# Side-chain replacements in a minibinder for a GntR family regulator

The target was a GntR family transcriptional regulator from Kallipyga, possibly a single domain of the full protein.

Target sequence: MTKTKAVFETVQDQILEDLLSGVYQAGDPVPDRESLRMAFRTNTETIDRAIQGLEARGLICREGEGLAFTRDGDRMALAREDLVQGHFQDFLDRARKLGMDDGEIRRFVLNKGGFHDQARG

Starting 94-residue minibinder: SEEEEEEEFLEELVEDLREDAREFLREALRQGMSPEDAFMFYFGRANRFFYDNYIDPALESGAISLEKGKRLFLKFAALIIDMIEEVLEELERE

This is the structural model for those sequences.
């Protein structure tokens, strides 16, 4: 069953990508709600849901009166694995939207081998 | 032919992304990301970029059929995969 990603999940993933790629650093204060709303061109409810989701996963934590990105390397590693799988799933979802069936998708993935091929080196 | 023109367009687009990919992948590896994860992060960003900026708008406007969209999507994905693998191989030799 193909699932469309909700807007708040997209924002959540983009915040995580920024954390994991170093745009945000571990332990940094999370930008305030207004800054995030402007950066992602969305509404306050969407930002709140994205932040709540990251907090529930332990990737954003309360520090004093505000919020900060986690310093927990194990949680960051799990988030990285989830995001990698999410990128693969997004590729599959786009392929299905374009009318590819499971056989075509499987054939492409196996023939190109890109999704796991550098471990073969 | 149309297919030759499509391939040339996609190759040029992917080549335009090569230095961006190199900068991203070098930094990701420097920060300790595995080559496999770094590959997927860049592939995911490139795939989204191509779909959102080329495929989806062209489908919405009727400029391409669904079948042509599928062909372009798969060709771009294949070219990006090859480019990322080349860059990662080059970075390994540095």
């Amino acid at each position: 069953m193909t699932k469309t990603k909700a807007v708040f999940e997209t924002v959540q993933d983009q915040i995580l990508e920024d954390l994991l790629s170093g745009v945000y650093q571990a332990g940094d204060p999370v930008p305030d709600r207004e800054s995030l709303r402007m950066a992602f061109r969305t509404n306050t409810e969407t930002i709140d849901r994205a932040i709540q989701g990251l907090e529930a996963r332990g990737l954003i934590c309360r520090e004093g009166e505000g919020l900060a990105f986690t310093r927990d390397g194990d949680r960051m590693a799990l988030a990285r694995e989830d995001l990698v799988q999410g990128h693969f799933q997004d590729f599959l979802d786009r392929a299905r939207k374009l009318g590819m069936d499971d056989g075509e998708i499987r054939r492409f993935v196996l023939n190109k081998g890109g999704f796991h091929d550098q471990a073969r080196g | 032919s149309e297919e030759e023109e499509e391939e040339e367009f996609l190759e040029e687009l992917v080549e335009d992304l090569r230095e961006d990919a190199r900068e991203f992948l070098r930094e990701a590896l420097r920060q300790g990301m595995s080559p496999e994860d770094a590959f997927m992060f860049y592939f995911g960003r490139a795939n989204r970029f191509f779909y959102d900026n080329y495929i989806d708008p062209a489908l919405e406007s009727g400029a391409i059929s669904l079948e042509k969209g599928k062909r372009l999507f798969l060709k771009f994905a294949a070219l990006i995969i090859d480019m990322i693998e080349e860059v990662l191989e080059e970075l390994e030799r540095e």

The site was a largely helical surface of the target, with hydrophobic residues such as Leu20, Val84, Phe91, Leu98, Phe108 and Phe115 among charged ones such as Glu17, Arg94 and Lys112. The starting binder lay against it with its second and third helices.

All structures and binding outcomes described here were computed, not measured. Each design was made from the best design so far and compared with it, and every replacement was in the binder.

## Design 1: Phe41Tyr + Lys70Tyr

Phe41, in helix 2, packed against the target's Leu20, Leu83, Val84 and His87. Lys70, in helix 3, lay against target Met100 and formed a salt bridge with Glu104. With both replaced by tyrosine, the complex was predicted to form far less readily.

No reliable binding arrangement emerged, and the pair was dropped. A hydroxyl in a hydrophobic patch or the loss of the salt bridge could have been responsible.

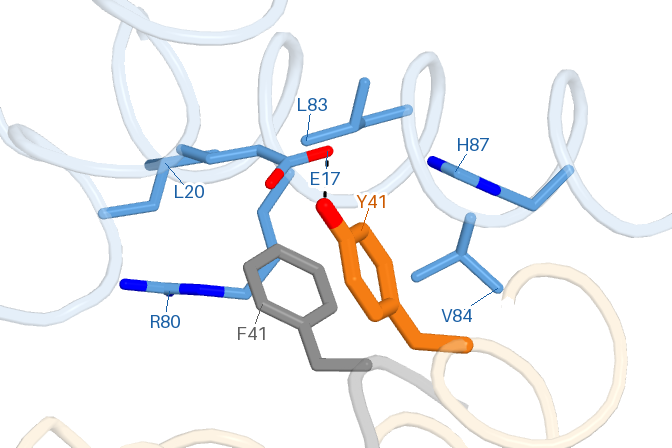
Phe41Tyr, with the old side chain gray, the new one orange, and target residues including Leu20, Leu83, Val84 and His87 blue. The close-ups each come from a single predicted structure, whose polar contacts are dashed; the text counts only contacts that most of the models share.

## Design 2: Leu66Trp

Leu66, in helix 3, rested on the target's Leu98. Once tryptophan was introduced, predicted binding was neither tighter nor weaker.

The larger ring still reached only Leu98, so its extra surface apparently went unused. Leucine stayed.

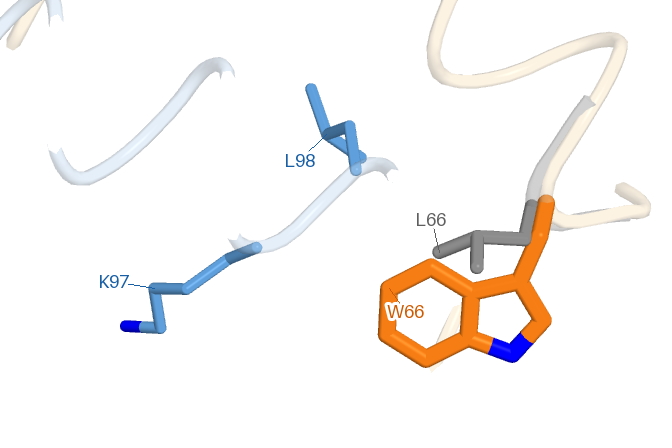
Leu66Trp beside target Lys97 and Leu98.

## Design 3: Phe41Tyr + Asn47Glu

Phe41 occupied the target's patch around Leu20 and Val84, and Asn47, also in helix 2, hydrogen-bonded to target Arg94. Predicted binding after these replacements was reduced.

Tyr41 kept the target's Leu83, Val84 and His87 but exchanged Leu20 for Glu17. Glu47 packed on target Phe91 without pairing with Arg94. Either lost contact might explain the decline, and neither replacement was kept.

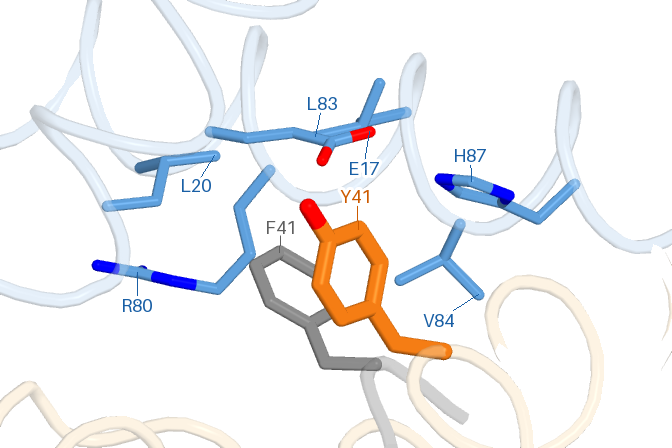
Phe41Tyr among target Glu17, Leu20, Leu83, Val84 and His87.

## Design 4: Leu66Gln

Leu66, the binder's contact with target Leu98, became a polar glutamine. Engineered into the best design so far, this replacement preserved predicted binding.

Gln66 still packed on Leu98 and added a hydrogen bond to the backbone of target Lys97. That bond may only have repaid the cost of shedding water, and leucine was retained.

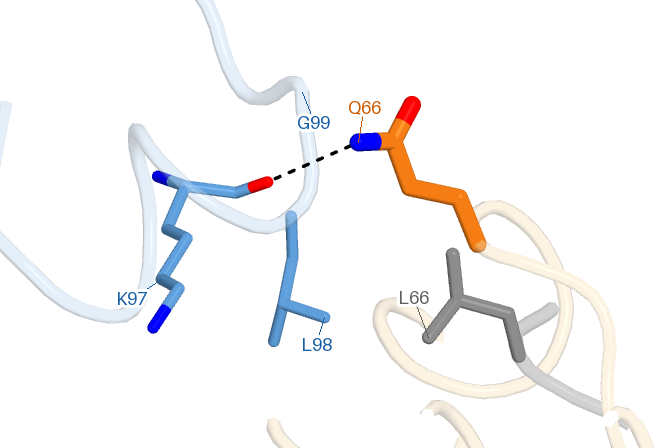
Leu66Gln near target Lys97, Leu98 and Gly99.

## Design 5: Phe41Ser

Serine replaced the Phe41 ring that covered the target's Leu20, Leu83, Val84 and His87. The variant's modelled grip was looser than before.

Ser41 only grazed Val84 and His87. Elsewhere, target Arg94 lost its hydrogen bond to binder Asn47 and gained a salt bridge with binder Asp52. A small polar side chain probably left the hydrophobic patch underfilled. Phenylalanine stayed.

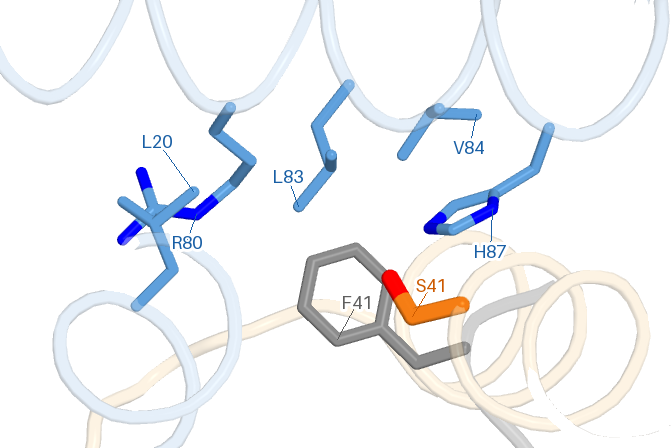
Phe41Ser facing target Leu20, Leu83, Val84 and His87.

## Design 6: Arg45Met

Arg45, in helix 2, formed a salt bridge with the target's Glu17. In the methionine variant, the predicted interaction was strengthened.

Met45 packed against Glu17 instead. Exposed salt bridges often contribute little because water competes for both charges, and a flexible, uncharged chain may have fitted this spot better. This became the best design so far.

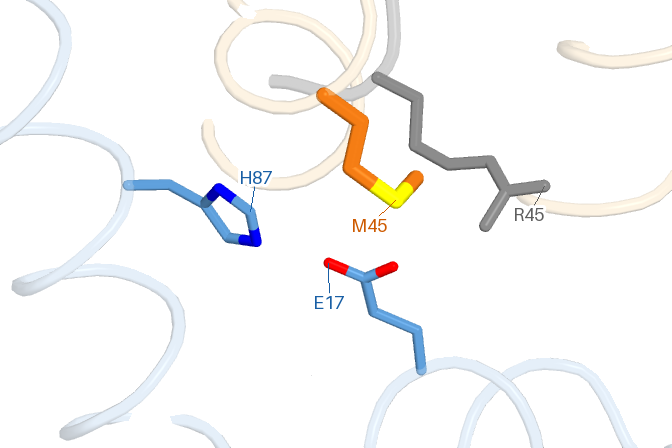
Arg45Met with target Glu17 and His87.

## Design 7: Arg48Leu + Leu88Met

Arg48, in helix 2, now formed a salt bridge with the target's Glu17 and packed on Arg94. Leu88, in helix 3, touched target Phe115. With these replacements, the complex was expected to form far less readily.

The binder shifted. Leu48 lay against target Asp90 and Arg94, Met88 found no stable partner, and binder Phe41 lost target Glu17 and Leu20. Either original residue might have helped hold the binder in place, and both were retained.

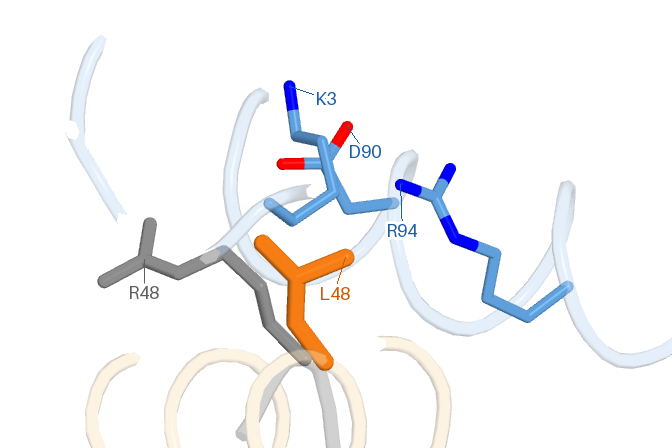
Arg48Leu near target Lys3, Asp90 and Arg94, with the old binder laid onto the new pose.

## Design 8: Ala78Ser

Ala78, in helix 3, lightly brushed the target's Phe108 and Lys112. Once serine was introduced, the binder was predicted to hold about as tightly as before.

Ser78 hydrogen-bonded to Lys112, while binder Glu27 lost contact with target Gly22. A bond to a flexible surface lysine was probably worth little, and alanine stayed.

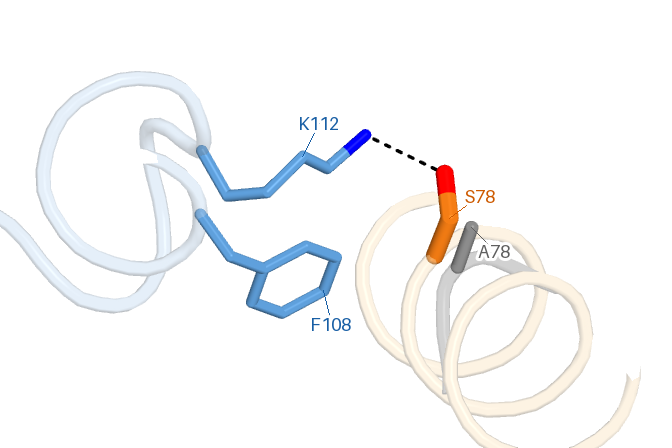
Ala78Ser beside target Phe108 and Lys112.

## Design 9: Asp37Gln + Asp52Asn + Glu85Lys

In helix 2, Asp37 packed on the target's Val84 and Asp52 had no consistent partner. Glu85, in helix 3, skimmed target Phe115. Predicted binding after the three replacements was improved.

Gln37 packed on target Arg80 and Val84 and hydrogen-bonded to Glu81. Lys85 bonded to the backbone of target Lys112, while Asn52 remained unengaged. The new bonds or the binder's reduced negative charge could have helped, but no replacement was tested alone. All three were carried forward.

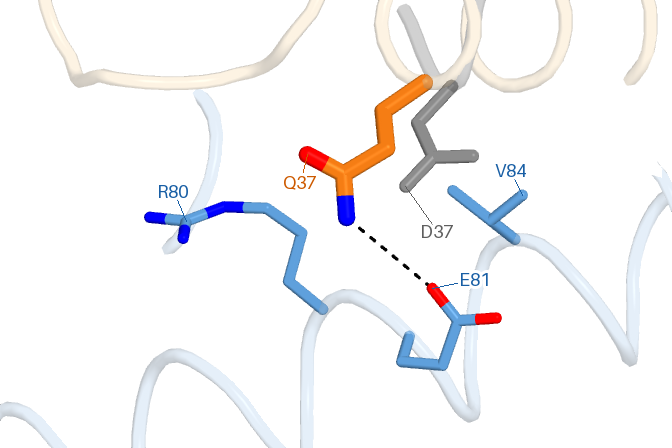
Asp37Gln with target Arg80, Glu81 and Val84.

## Design 10: Leu66Gln

Leu66 still rested on target Leu98 when glutamine was tried in the updated binder. The replacement left computed binding about the same.

As before, Gln66 kept Leu98 and bonded to the backbone of target Lys97, suggesting a position that tolerated polarity without profiting from it. It was not kept.

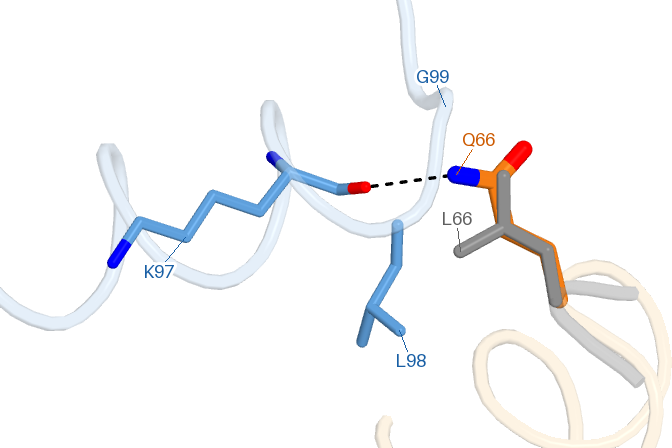
Leu66Gln alongside target Lys97, Leu98 and Gly99.

## Design 11: Asn47Asp + Arg48Gln

Asn47 hydrogen-bonded to the target's Arg94, while Arg48 packed on that residue and paired with target Glu17. The variant's predicted grip was looser than before.

Asp47 formed a salt bridge with Arg94 and touched target Phe91, but Gln48 lost Glu17 and hardly reached Arg94. The new charge pair may not have compensated for the lost arginine, although an acid at 47 could itself have been unfavorable. Both were discarded.

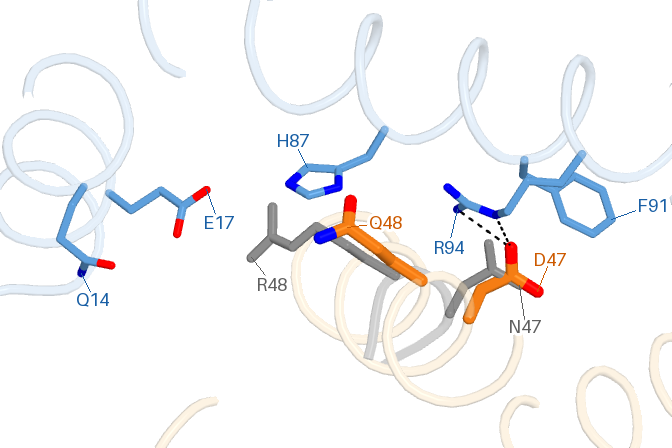
Asn47Asp + Arg48Gln near target Glu17, His87, Phe91 and Arg94.

## Design 12: Phe41Lys + Tyr51Phe + Asp82Trp

Phe41 now packed on the target's Glu17, Leu20 and Leu83. Tyr51, in helix 2, lay on target Arg94 and Leu98, and Asp82, in helix 3, formed a salt bridge with target Lys112. In this variant, the modelled interaction was greatly weakened.

The binder had no dependable placement, and all three were dropped. A charge in the hydrophobic patch and a bulky ring in place of a salt bridge were both plausible causes.

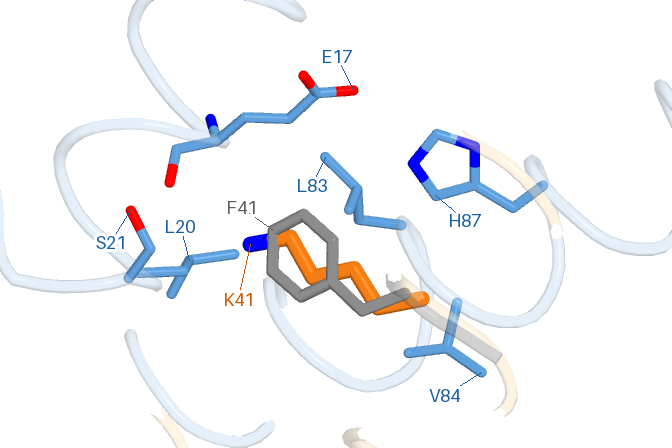
Phe41Lys near target Glu17, Leu20, Leu83 and Val84, with the variant laid onto the earlier design's pose.

## Design 13: Met33Thr

Met33, in the loop before helix 2, packed on the target's Leu20 and Arg80. With threonine there, the complex was predicted to form as readily as before.

Thr33 gave up Leu20 but kept Arg80 and hydrogen-bonded to it, and binder Phe41 gained target His87. Gains and losses seemed to balance, so methionine stayed.

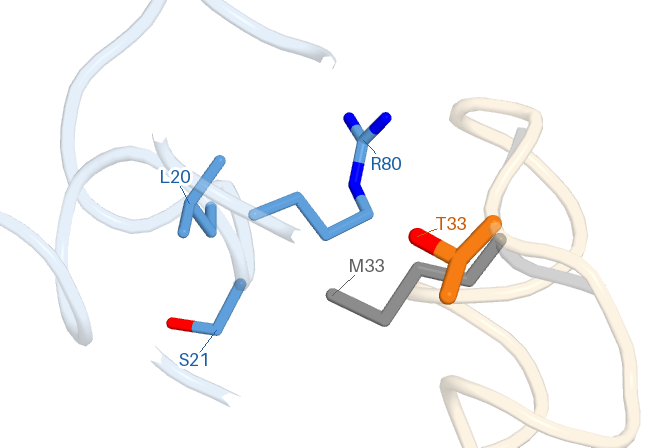
Met33Thr near target Leu20, Ser21 and Arg80.

## Design 14: Tyr51Trp

Tyr51 lay against the target's Arg94 and Leu98. Once tryptophan was introduced, the expected binding was neither tighter nor weaker.

Trp51 kept those contacts and also reached target Lys97, while binder Met40 lost target His87. Either aromatic ring apparently covered this surface adequately, and the design was not carried forward.

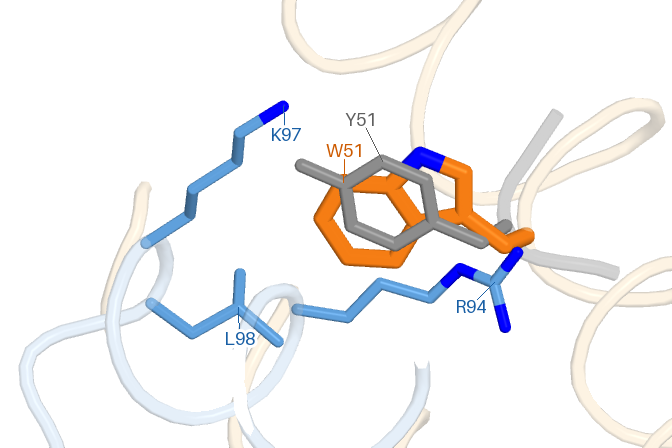
Tyr51Trp against target Arg94, Lys97 and Leu98.

## Design 15: Phe41Ile + Tyr51Trp

Phe41 touched the target's Glu17, Leu20 and Leu83, and Tyr51 touched its Arg94 and Leu98. Predicted binding after this pair of replacements was greatly improved.

Ile41 packed on target Leu20, Leu83 and Val84, and Trp51 again added Lys97. The binder's first helix engaged more closely: Phe24 met target Leu20, Glu27 met Ser21, and Gln31 hydrogen-bonded to the backbone of Leu19. A few contacts lapsed, including that of binder Arg48 with target Arg94.

Because Tyr51Trp alone had made little difference, isoleucine was the likely driver, though the two may have cooperated. Its compact, branched chain perhaps filled the patch while letting helix 1 approach. This became the best design so far.

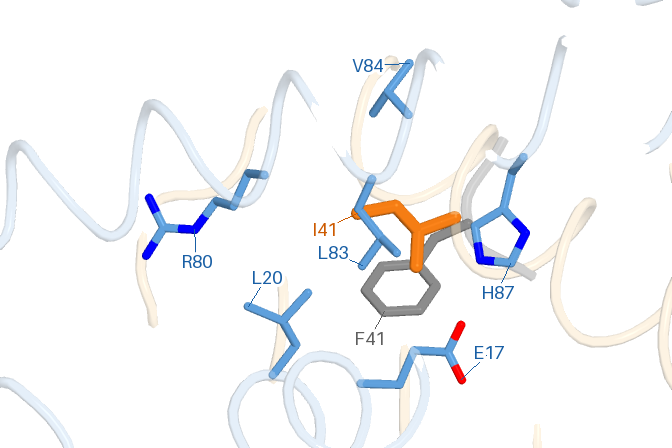
Phe41Ile among target Glu17, Leu20, Leu83, Val84 and His87.

## Design 16: Met45Asp + Gly69Tyr

Met45 packed on the target's Glu17, and Gly69, in helix 3, just touched target Leu98. Engineered into the best design so far, these replacements sharply loosened predicted binding.

Asp45 hydrogen-bonded to target His87 but sat close to the like-charged Glu17. Tyr69 bonded to target Arg94 and packed on Leu98. The binder shifted and lost its newly gained helix 1 contacts. Charge repulsion, the added bulk or both may have displaced it, and the pair was dropped.

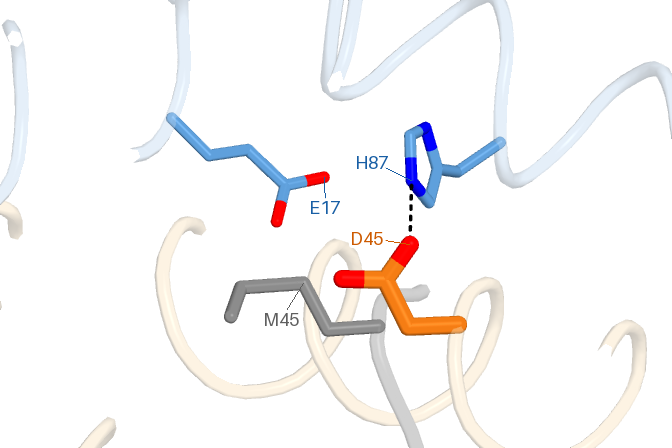
Met45Asp with target Glu17 and His87.

## Design 17: Leu74Tyr + Glu89Gln

In helix 3, Leu74 packed on the target's Met100 and Phe108, while Glu89 made no lasting contact. The variant's computed grip was no tighter or looser than before.

Tyr74 kept that packing and bonded to the backbone of target Glu104, and Gln89 stayed unengaged. Binder Phe73 gained target Met100, but binder Gln37 lost its bond to target Glu81. These changes may have offset one another, and neither replacement was kept.

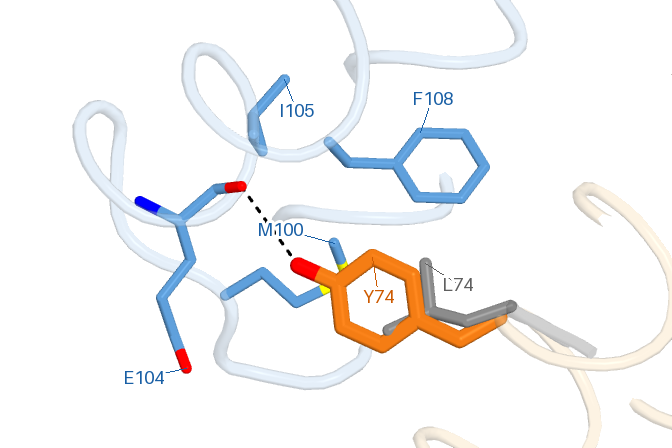
Leu74Tyr among target Met100, Glu104, Ile105 and Phe108.

## Design 18: Met33Ala + Phe39Tyr + Leu66Val

Met33 touched the target's Leu20 and Arg80, and Leu66 its Leu98. Phe39, in helix 2, packed on the target loop at Gly114, Phe115 and Gln118. In this variant, the predicted interaction was preserved.

Ala33 scarcely reached Arg80, Tyr39 traded its packing for a hydrogen bond to the Gly114 backbone, and Val66 kept Leu98. Binder Gln37 and Ile41 picked up contacts with target Arg80, possibly compensating for the lost packing. The replacements were not carried forward.

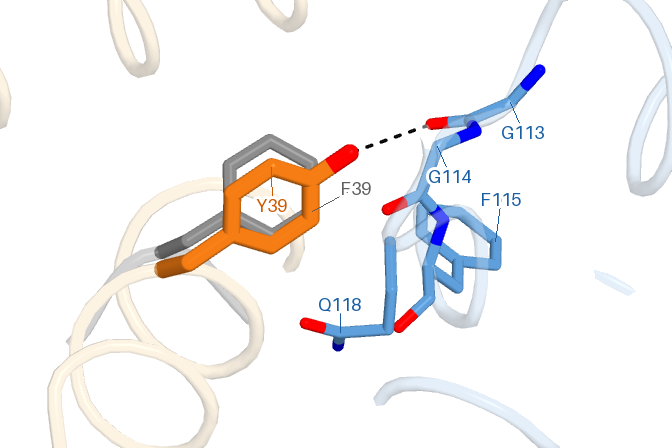
Phe39Tyr beside target Gly113, Gly114, Phe115 and Gln118.

## The final design

The best design overall was design 15, carrying Asp37Gln + Phe41Ile + Arg45Met + Tyr51Trp + Asp52Asn + Glu85Lys. It was predicted to bind far better than the starting binder, with a confidently modelled interface.

Final sequence: SEEEEEEEFLEELVEDLREDAREFLREALRQGMSPEQAFMIYFGMANRFFWNNYIDPALESGAISLEKGKRLFLKFAALIIDMIKEVLEELERE

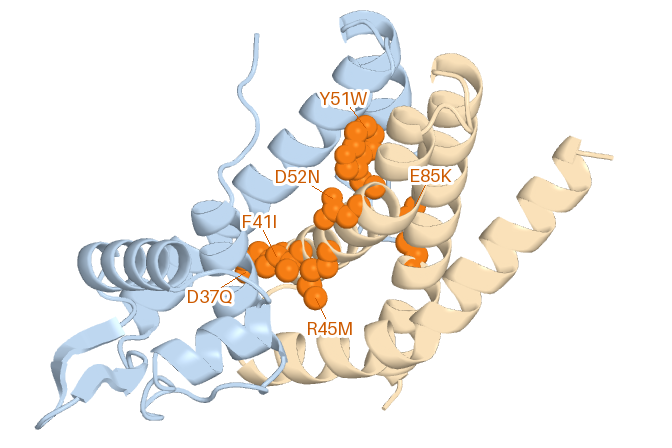
The final complex, with the target pale blue, the binder pale orange and the side chains that differ from the start as orange spheres.

## What the target wants from a binder

The predictions favored a hydrophobic core along helices 2 and 3. Binder Phe39, Met40, Phe43 and Ile81 gathered around the target's Phe115, Phe43 and Phe73 covered its Phe91, and Leu74, Ala77 and Ile81 covered its Phe108. Most of these were never replaced, so their importance was inferred from the structure.

The clearest preferences were a branched hydrophobic residue at binder position 41, against target Leu20, Leu83 and Val84, and methionine over arginine at 45, against target Glu17. The favored design also had glutamine at 37, an aromatic ring at 51, and helix 1 resting on target Leu19 to Ser21.

The predictions also favored keeping the binder's polar pairings: Asn47 with target Arg94, Arg48 with Glu17, Lys70 with Glu104 and Asp82 with Lys112. Every design that replaced one of them fared worse, though always alongside other replacements.

Serine at 41 was disfavored on its own. Tyrosine or lysine at 41, acids at 45 or 47, and tyrosine at 69 appeared only in disfavored combinations. Binder positions 33, 66, 74 and 78 tolerated the replacements tried, but extra hydrogen bonds there brought no predicted gain.